The target is ATP synthase subunit delta 2 from Brachyspira hyodysenteriae.

Target sequence: MDPIAENILSDLKKEVLREVTREKASRFSRIVKNESSAKNYAKAMFDIASDIGKIEVIKSDLNVVYSSLLVDNDIFNFFKSSFIDGHLRMRILKKIYADKILEETFNLIAILVERDMINILFAIIVEYENLCNEYYNIIVVKITTASNMTDTEDMNKLKDHITNMISDKDIHFTFNIDENIIGGVVIEVEDVVYDYSVRRLLTELKSSISENN

Starting binder sequence: SLEEARRILRLVMKYDPEFRALLDNPSKSLEEQIQILRQYFEGLAPEEDIENMAEIFVEMKEEREQ

This is the structural model for those sequences.
Amino acid sequence: MDPIAENILSDLKKEVLREVTREKASRFSRIVKNESSAKNYAKAMFDIASDIGKIEVIKSDLNVVYSSLLVDNDIFNFFKSSFIDGHLRMRILKKIYADKILEETFNLIAILVERDMINILFAIIVEYENLCNEYYNIIVVKITTASNMTDTEDMNKLKDHITNMISDKDIHFTFNIDENIIGGVVIEVEDVVYDYSVRRLLTELKSSISENN
Amino acid sequence: SLEEARRILRLVMKYDPEFRALLDNPSKSLEEQIQILRQYFEGLAPEEDIENMAEIFVEMKEEREQ
């Protein structure tokens, strides 16, 4: 490698590190060295966001970057190109996002680009949102029915009943269709399953008949 | 490649207002503007890509004047 190019690279790395507090840069470095999965990156970002009181700002920042990759094919294709010099990629990354996102968010994106991992950004956002839900005391309730019932009066009554039972938390409902339950409903609240399906009723009836023998 | 050079030039022109202001300066000749472009990318991009960007810049400038 050309000695002049090494000096320029070193100077650019020093400038990026100066813009990140030593404590924050150290936290990023420790987590990234241990594992390079979407869950680990999301946890690192959430911990930093929580420490600085900017959980929603960083969530918005991550979505800004993701949206820019979807809208501007030049950005996406540029960061996917493996032959572009790392200094140029970092310089253009800084020009695109400077003053638009927090320094903490920028440092994550820079790491992803350096490691050729920009493709996992969506998975990082999903995991970050899961951590936000846990932090804000949001419970996810999964309702499974045999057919689509999401707009029925019975479904709305069910949702109201569940909401009243879990009044100390905010509830996010998700819906699933499984014809194998035949009818009725299966309600999952975290790790607990409340099976009120026709399938279960028939299984219990069949078992009760077998016991008389 | 020519496509990658075009992409890089478009990104820098779009997102670096200082670079754009230097290249749109009417007091500078086309040759001076090309030298500014070369200096900006020196050591940051392959020489082939820099020359491709210079050619693309000339093409873009000719299109605006028509």

Every structure and outcome here reflects how a structure prediction model sees the interface, and none comes from a laboratory measurement.

## Step 1: R10I/K14E

Problem. The starting minibinder is the first template, meaning the best design so far. What does R10I/K14E, in its helix 1, do?

Solution. Predicted affinity decreases. In the template, R10 and K14 form salt bridges with target D74 and D72, respectively, whereas the variant cannot be placed with confidence. Removing one positive charge and reversing another probably suits this acidic patch poorly, though the two effects cannot be separated.

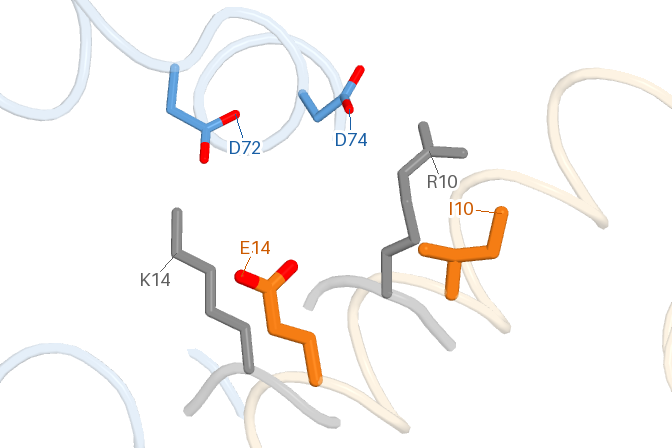
Binder edits R10I/K14E beside target D72 and D74, with old side chains in gray, new ones in orange and target residues in blue. Dashes in these pictures mark polar contacts in a single prediction; the description keeps to bonds found in a majority of the models.

## Step 2: L11K

Problem. How does the binder respond to L11K in helix 1?

Solution. The edit is expected to reduce affinity sharply. Binder L11 rests against target D74, I75 and F78, and with lysine no reliable pose emerges. Despite the nearby aspartate, burying a charge against isoleucine and phenylalanine is likely to be costly.

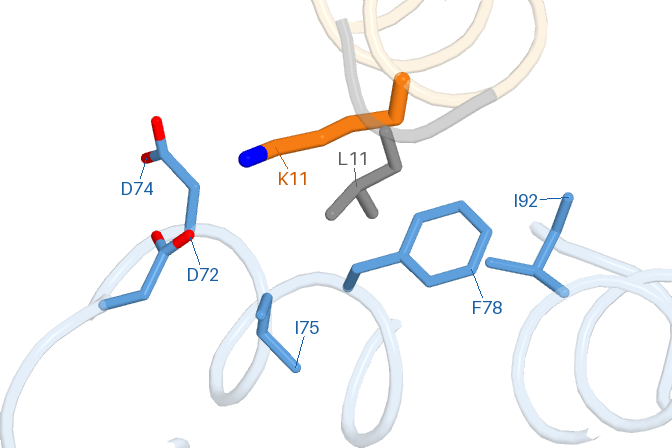
Binder edit L11K with target D72, D74, I75, F78 and I92.

## Step 3: D16Q

Problem. What follows from D16Q, in the loop after the binder's helix 1?

Solution. It is predicted to impair binding. Binder D16 lies against target K95 and forms a salt bridge with it. Neutral glutamine cannot reproduce that charge pairing, which may be why the variant's placement becomes uncertain.

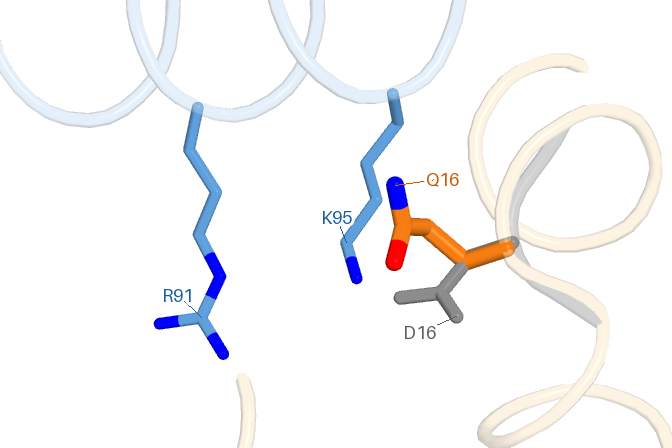
Binder edit D16Q, overlaid on the template's pose, near target R91 and K95.

## Step 4: R10K/K28Y/R64E

Problem. R10K/K28Y/R64E alters the binder's helix 1, a loop and helix 4. How does it fare?

Solution. Predicted affinity falls, and the model finds no convincing arrangement. Of the three original residues, only R10 has a steady partner, target D74. Lysine keeps the charge but may lack the reach or hydrogen-bonding geometry of arginine, although the other edits could also contribute.

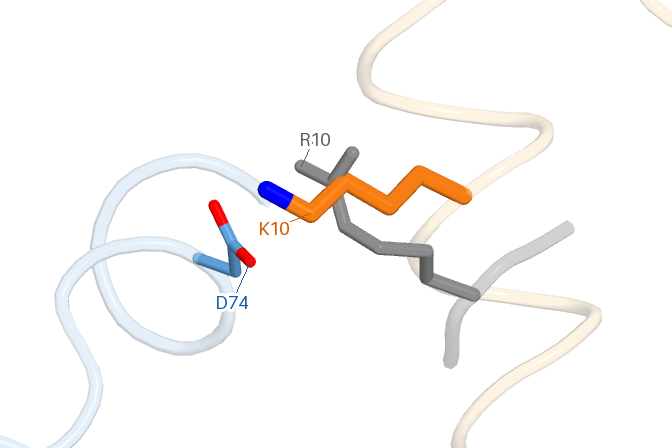
Binder edit R10K next to target D74.

## Step 5: D49E

Problem. Does D49E, in the binder's helix 4, make a difference?

Solution. Predicted affinity is essentially unchanged, so the template stays. Binder D49 only grazes target F83, while the longer glutamate settles against it. Binder L44 also gains packing and a backbone hydrogen bond with target D85. However, binder R7, D16 and Y40 lose their respective packing against target F78, K95 and R91, so gains and losses may cancel.

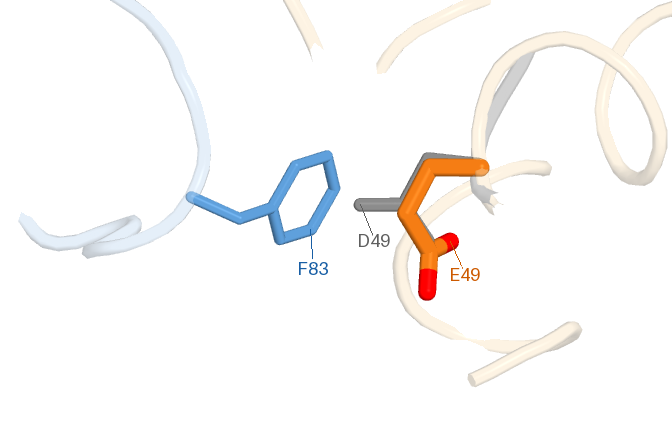
Binder edit D49E near target F83, with the old binder overlaid on the new pose.

## Step 6: E4Q

Problem. What is the effect of E4Q, early in the binder's helix 1?

Solution. Affinity is expected to drop. Binder E4 leans on target F83, and the variant has no dependable pose. Glutamine is nearly the same size and E4 has no salt bridge to the target to lose, so the contacts do not explain this result.

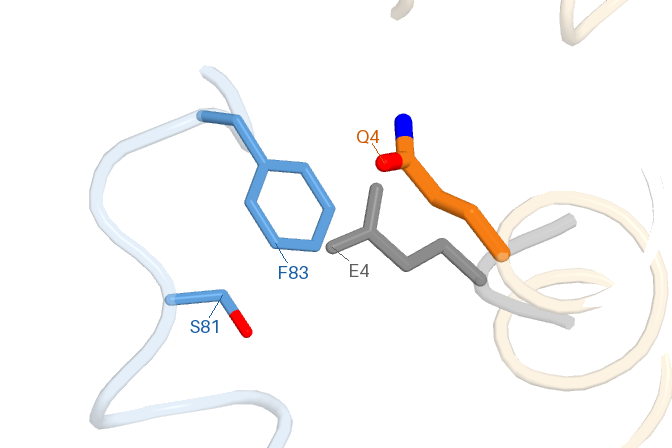
Binder edit E4Q with target S81 and F83.

## Step 7: R10P/F41Y

Problem. How does R10P/F41Y, in binder helices 1 and 3, compare with the template?

Solution. The pair is predicted to impair binding and leaves the docking uncertain. In the template, R10 pairs with target D74 and F41 touches target L88. Proline removes the charge and tends to disrupt helices, while tyrosine adds a hydroxyl near a hydrophobic contact. Either could be responsible.

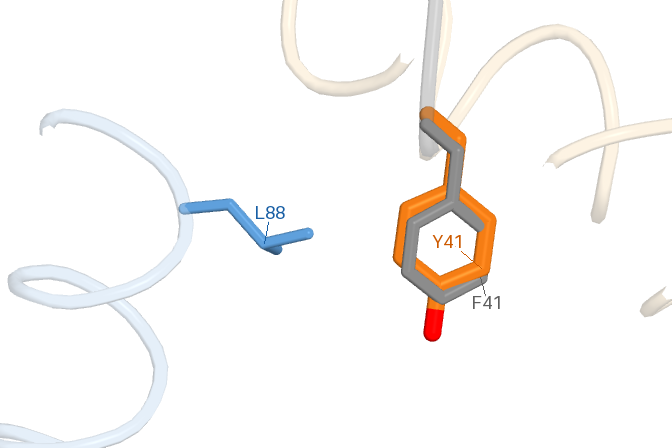
Binder edit F41Y, overlaid on the template's pose, beside target L88.

## Step 8: L44Q

Problem. What happens with L44Q, in the loop after the binder's helix 3?

Solution. Predicted affinity holds about level, and the edit is not kept. Binder L44 contacts target H87, L88 and R91, whereas glutamine retains only L88. This suggests that the position need not be strictly hydrophobic.

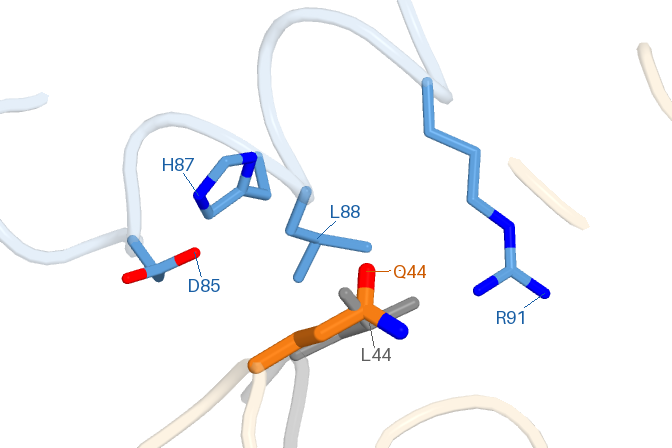
Binder edit L44Q among target D85, H87, L88 and R91.

## Step 9: L11I/Q39K

Problem. What does L11I/Q39K, in binder helices 1 and 3, do?

Solution. Predicted affinity increases greatly, and this variant becomes the template. Binder I11 meets the same target residues as leucine did (D74, I75 and F78), and position 39 has no steady contact in either model.

The differences lie elsewhere. Binder Y40 gains a hydrogen bond to target R91, and binder L44 gains packing and a backbone hydrogen bond with target D85. Binder E4 and D16 stop packing against target F83 and K95, and binder Y15 loses its hydrogen bond to target D72. The binder may be seated more favorably, but neither edit can be credited alone.

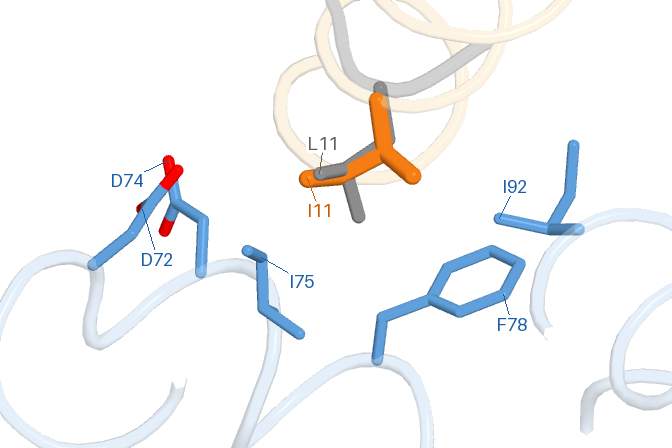
Binder edit L11I near target D74, I75 and F78, with the old binder overlaid on the new pose.

## Step 10: R7A

Problem. With L11I/Q39K in place, what comes of R7A in the binder's helix 1?

Solution. It is expected to reduce affinity. Binder R7 lies along target D74, N77 and F78 and forms a salt bridge with D74. Alanine keeps only a packing contact with D74, and binder Y15 loses target I75. New contacts elsewhere with target F83 and I92 apparently do not make up for the long, charged side chain.

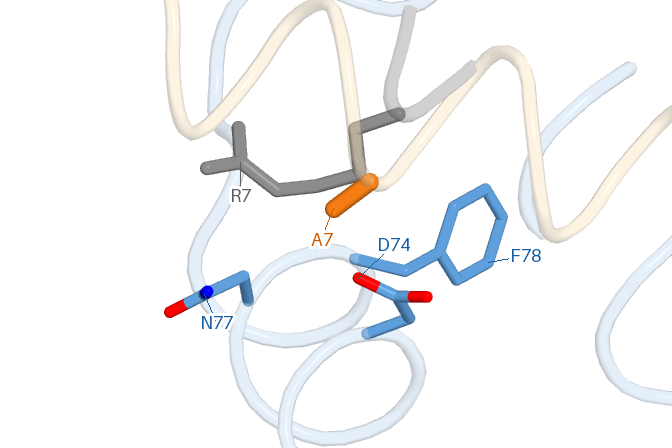
Binder edit R7A facing target D74, N77 and F78.

## Step 11: R7N/I11S/V12W

Problem. How does the binder fare with R7N/I11S/V12W, all in helix 1?

Solution. Predicted affinity decreases steeply, and no trustworthy pose remains. In the template, R7 pairs with target D74, I11 sits against target D74, I75 and F78, and V12 touches target I92. Asparagine removes a charge, serine gives up hydrophobic surface and tryptophan adds considerable bulk. Any of these could disturb the fit of the helix.

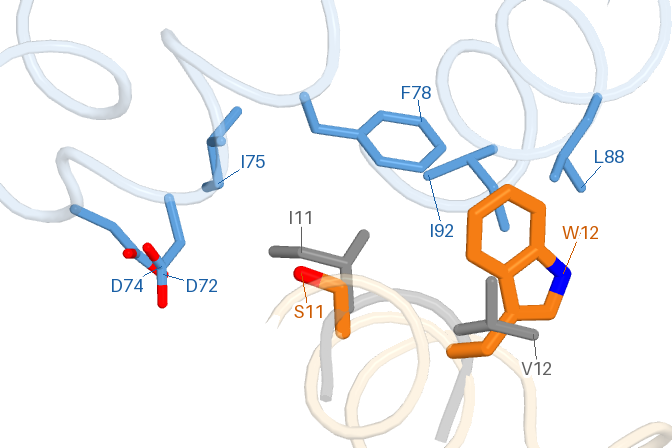
Binder edits I11S/V12W, overlaid on the template's pose, near target I75, F78, L88 and I92.

## Step 12: E4D/G43P

Problem. E4D/G43P changes the binder's helix 1 and the loop after helix 3. What is the outcome?

Solution. The combination is predicted to impair binding severely. Binder D4 engages target F83 more than E4 did, and P43, like glycine, only brushes target D85. However, binder L44 loses its packing and backbone hydrogen bond with D85, and binder P46 loses target F83. Proline may restrict a loop shape that glycine allows, though E4D cannot be excluded.

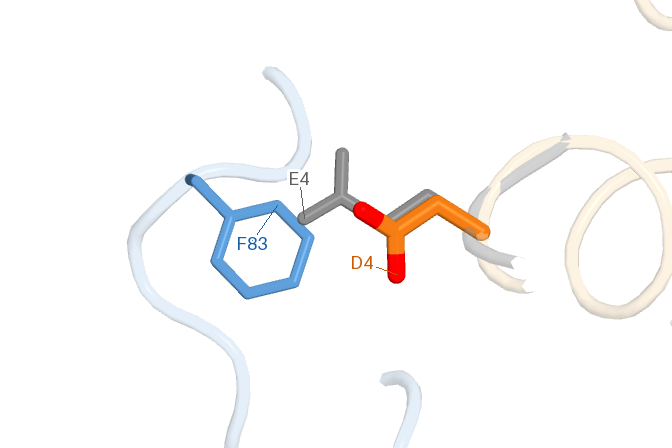
Binder edit E4D beside target F83, with the old binder overlaid on the new pose.

## Step 13: L44N

Problem. What does L44N do in that same binder loop?

Solution. Predicted affinity decreases. Asparagine preserves the backbone hydrogen bond to target D85 and the packing against D85 and L88, but binder Y40 loses its hydrogen bond to target R91. Glutamine is tolerated here on the earlier template, so asparagine's shorter reach may matter more than its polarity.

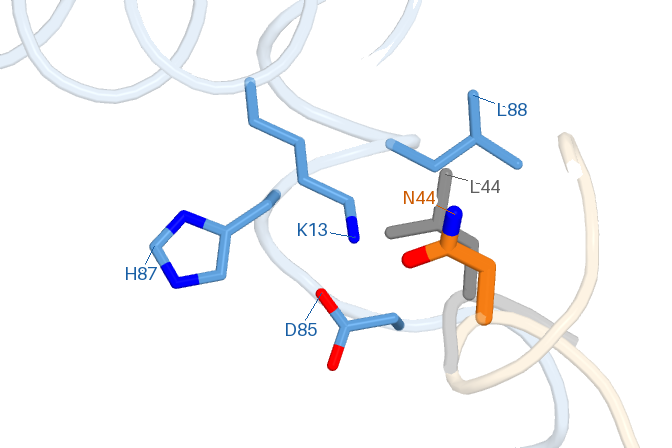
Binder edit L44N with target K13, D85, H87 and L88.

## Step 14: E42Q/A45L

Problem. How does E42Q/A45L, also in this binder loop, compare with the template?

Solution. The edits are expected to reduce affinity. Binder position 42 has no stable partner before or after. Binder A45 scarcely reaches target F83, while leucine presses against both F83 and I84. Added contact is thus no guarantee of a better prediction, and the contacts leave the decline unexplained.

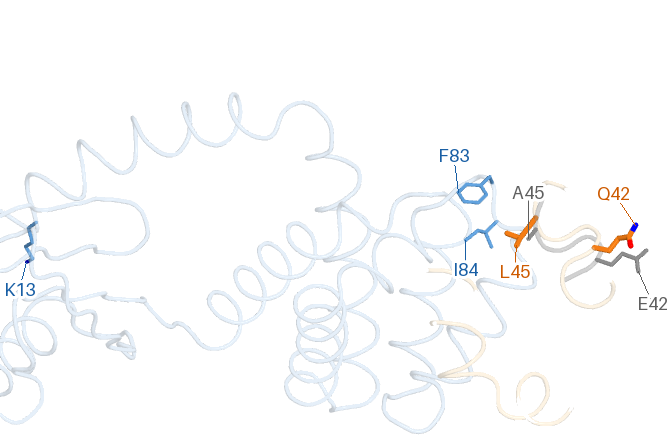
Binder edits E42Q/A45L with target K13, F83 and I84.

## Step 15: N25D/D49E/N52F

Problem. What results from N25D/D49E/N52F, the first in a binder loop and the others in helix 4?

Solution. Together they are predicted to improve binding, and all three enter the template. None of these positions holds a steady contact with the target before or after, although binder E4 regains its packing against target F83. An indirect effect on the binder's shape or charge is plausible, but no single edit can be credited.

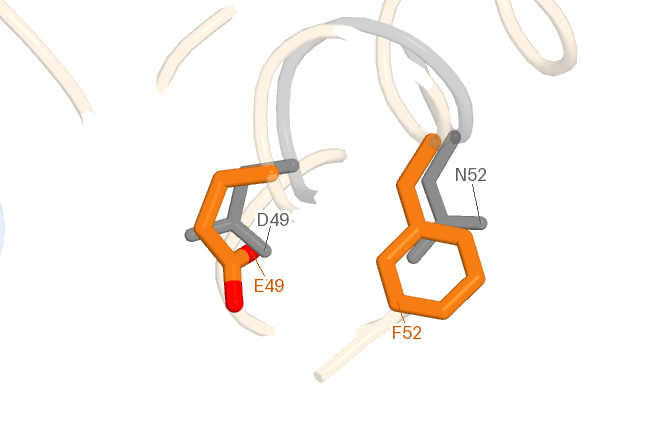
Binder edits D49E/N52F, with no target residue close enough to be drawn.

## Step 16: R7K/K28T

Problem. What is the effect of R7K/K28T, in the binder's helix 1 and the loop before helix 3?

Solution. Predicted affinity goes down. Binder K7 still touches target D74 but lacks arginine's salt bridge to it and its contact with target N77. Binder T28 gives up the salt bridge from K28 to target D2. A bridge gained between binder D16 and target K95 seems not to compensate. The losses at position 7 resemble those of R7A, making R7K a plausible but unproven cause.

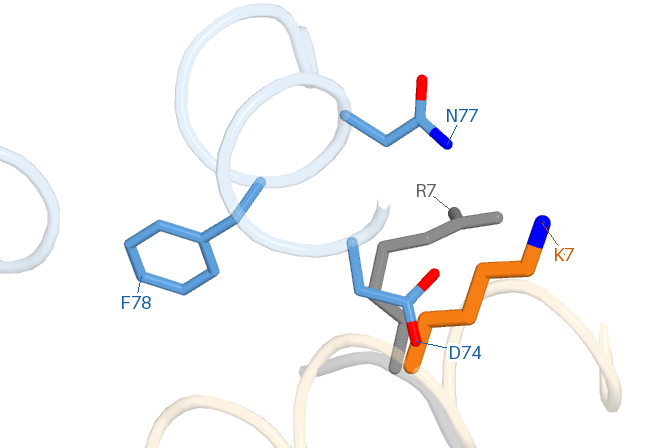
Binder edit R7K beside target D74, N77 and F78.

## Step 17: K28Y

Problem. What does the binder loop edit K28Y do on its own?

Solution. It is expected to enhance affinity and is carried forward. The salt bridge from binder K28 to target D2 gives way to tyrosine packing against target A5. An aromatic ring covering this small nonpolar side chain may be worth more than the charge pair. The same edit is part of the losing combination in step 4, on a different template, so a group's outcome need not apply to each member.

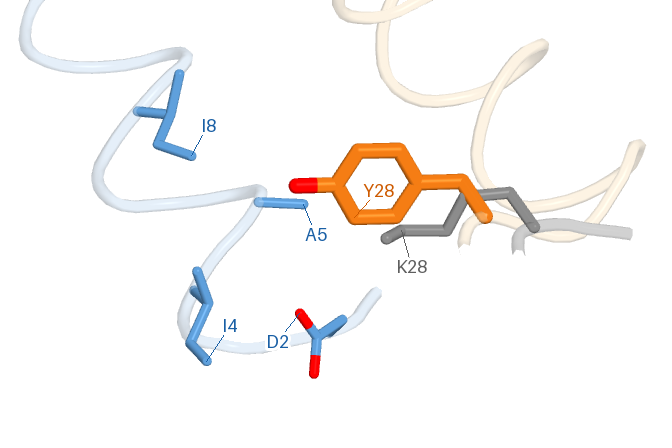
Binder edit K28Y with target D2, I4, A5 and I8.

## What the target wants

The best design carries L11I/N25D/K28Y/Q39K/D49E/N52F. Its modelled interface is confident, and its predicted affinity is far above that of the start.

Final binder sequence: SLEEARRILRIVMKYDPEFRALLDDPSYSLEEQIQILRKYFEGLAPEEEIEFMAEIFVEMKEEREQ

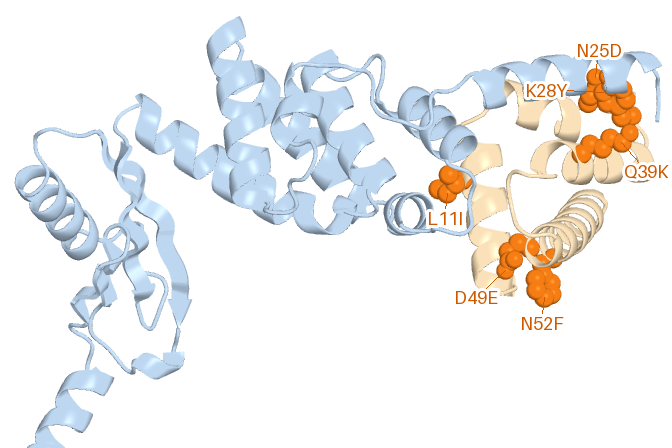
The whole final complex, with the target in pale blue, the binder in pale orange and side chains that differ from the start as orange spheres.

The predictions favor a binder helix 1 that combines positive charges with a hydrophobic face. Binder R7 and R10 pair with target D74, and binder K14 with target D72. Binder I8, I11, V12 and Y15 cover the nonpolar surface formed by target I75, F78, I84, L88, I92 and I96. Acidic residues are favored over glutamine at either end: in the final model, binder E4 meets target S81 and F83, and binder D16 pairs with target R91.

The final model also engages the target's N-terminal region. Binder Y28 rests on target A5, binder L22, I36 and Y40 cover target I8, L9 and L12, and binder K39 forms a salt bridge with target E6. Among these, only position 28 is tested alone, and it favors tyrosine over lysine. In the following loop, the predictions favor keeping binder G43 and L44, with the backbone of L44 hydrogen-bonded to target D85.

The predictions argue against lysine at binder position 11, shortening R7 and asparagine at position 44. Less directly, from combined edits, they also discourage removing the positive charges at positions 10 and 14, proline at 10 or 43, and bulkier side chains at 12 or 45.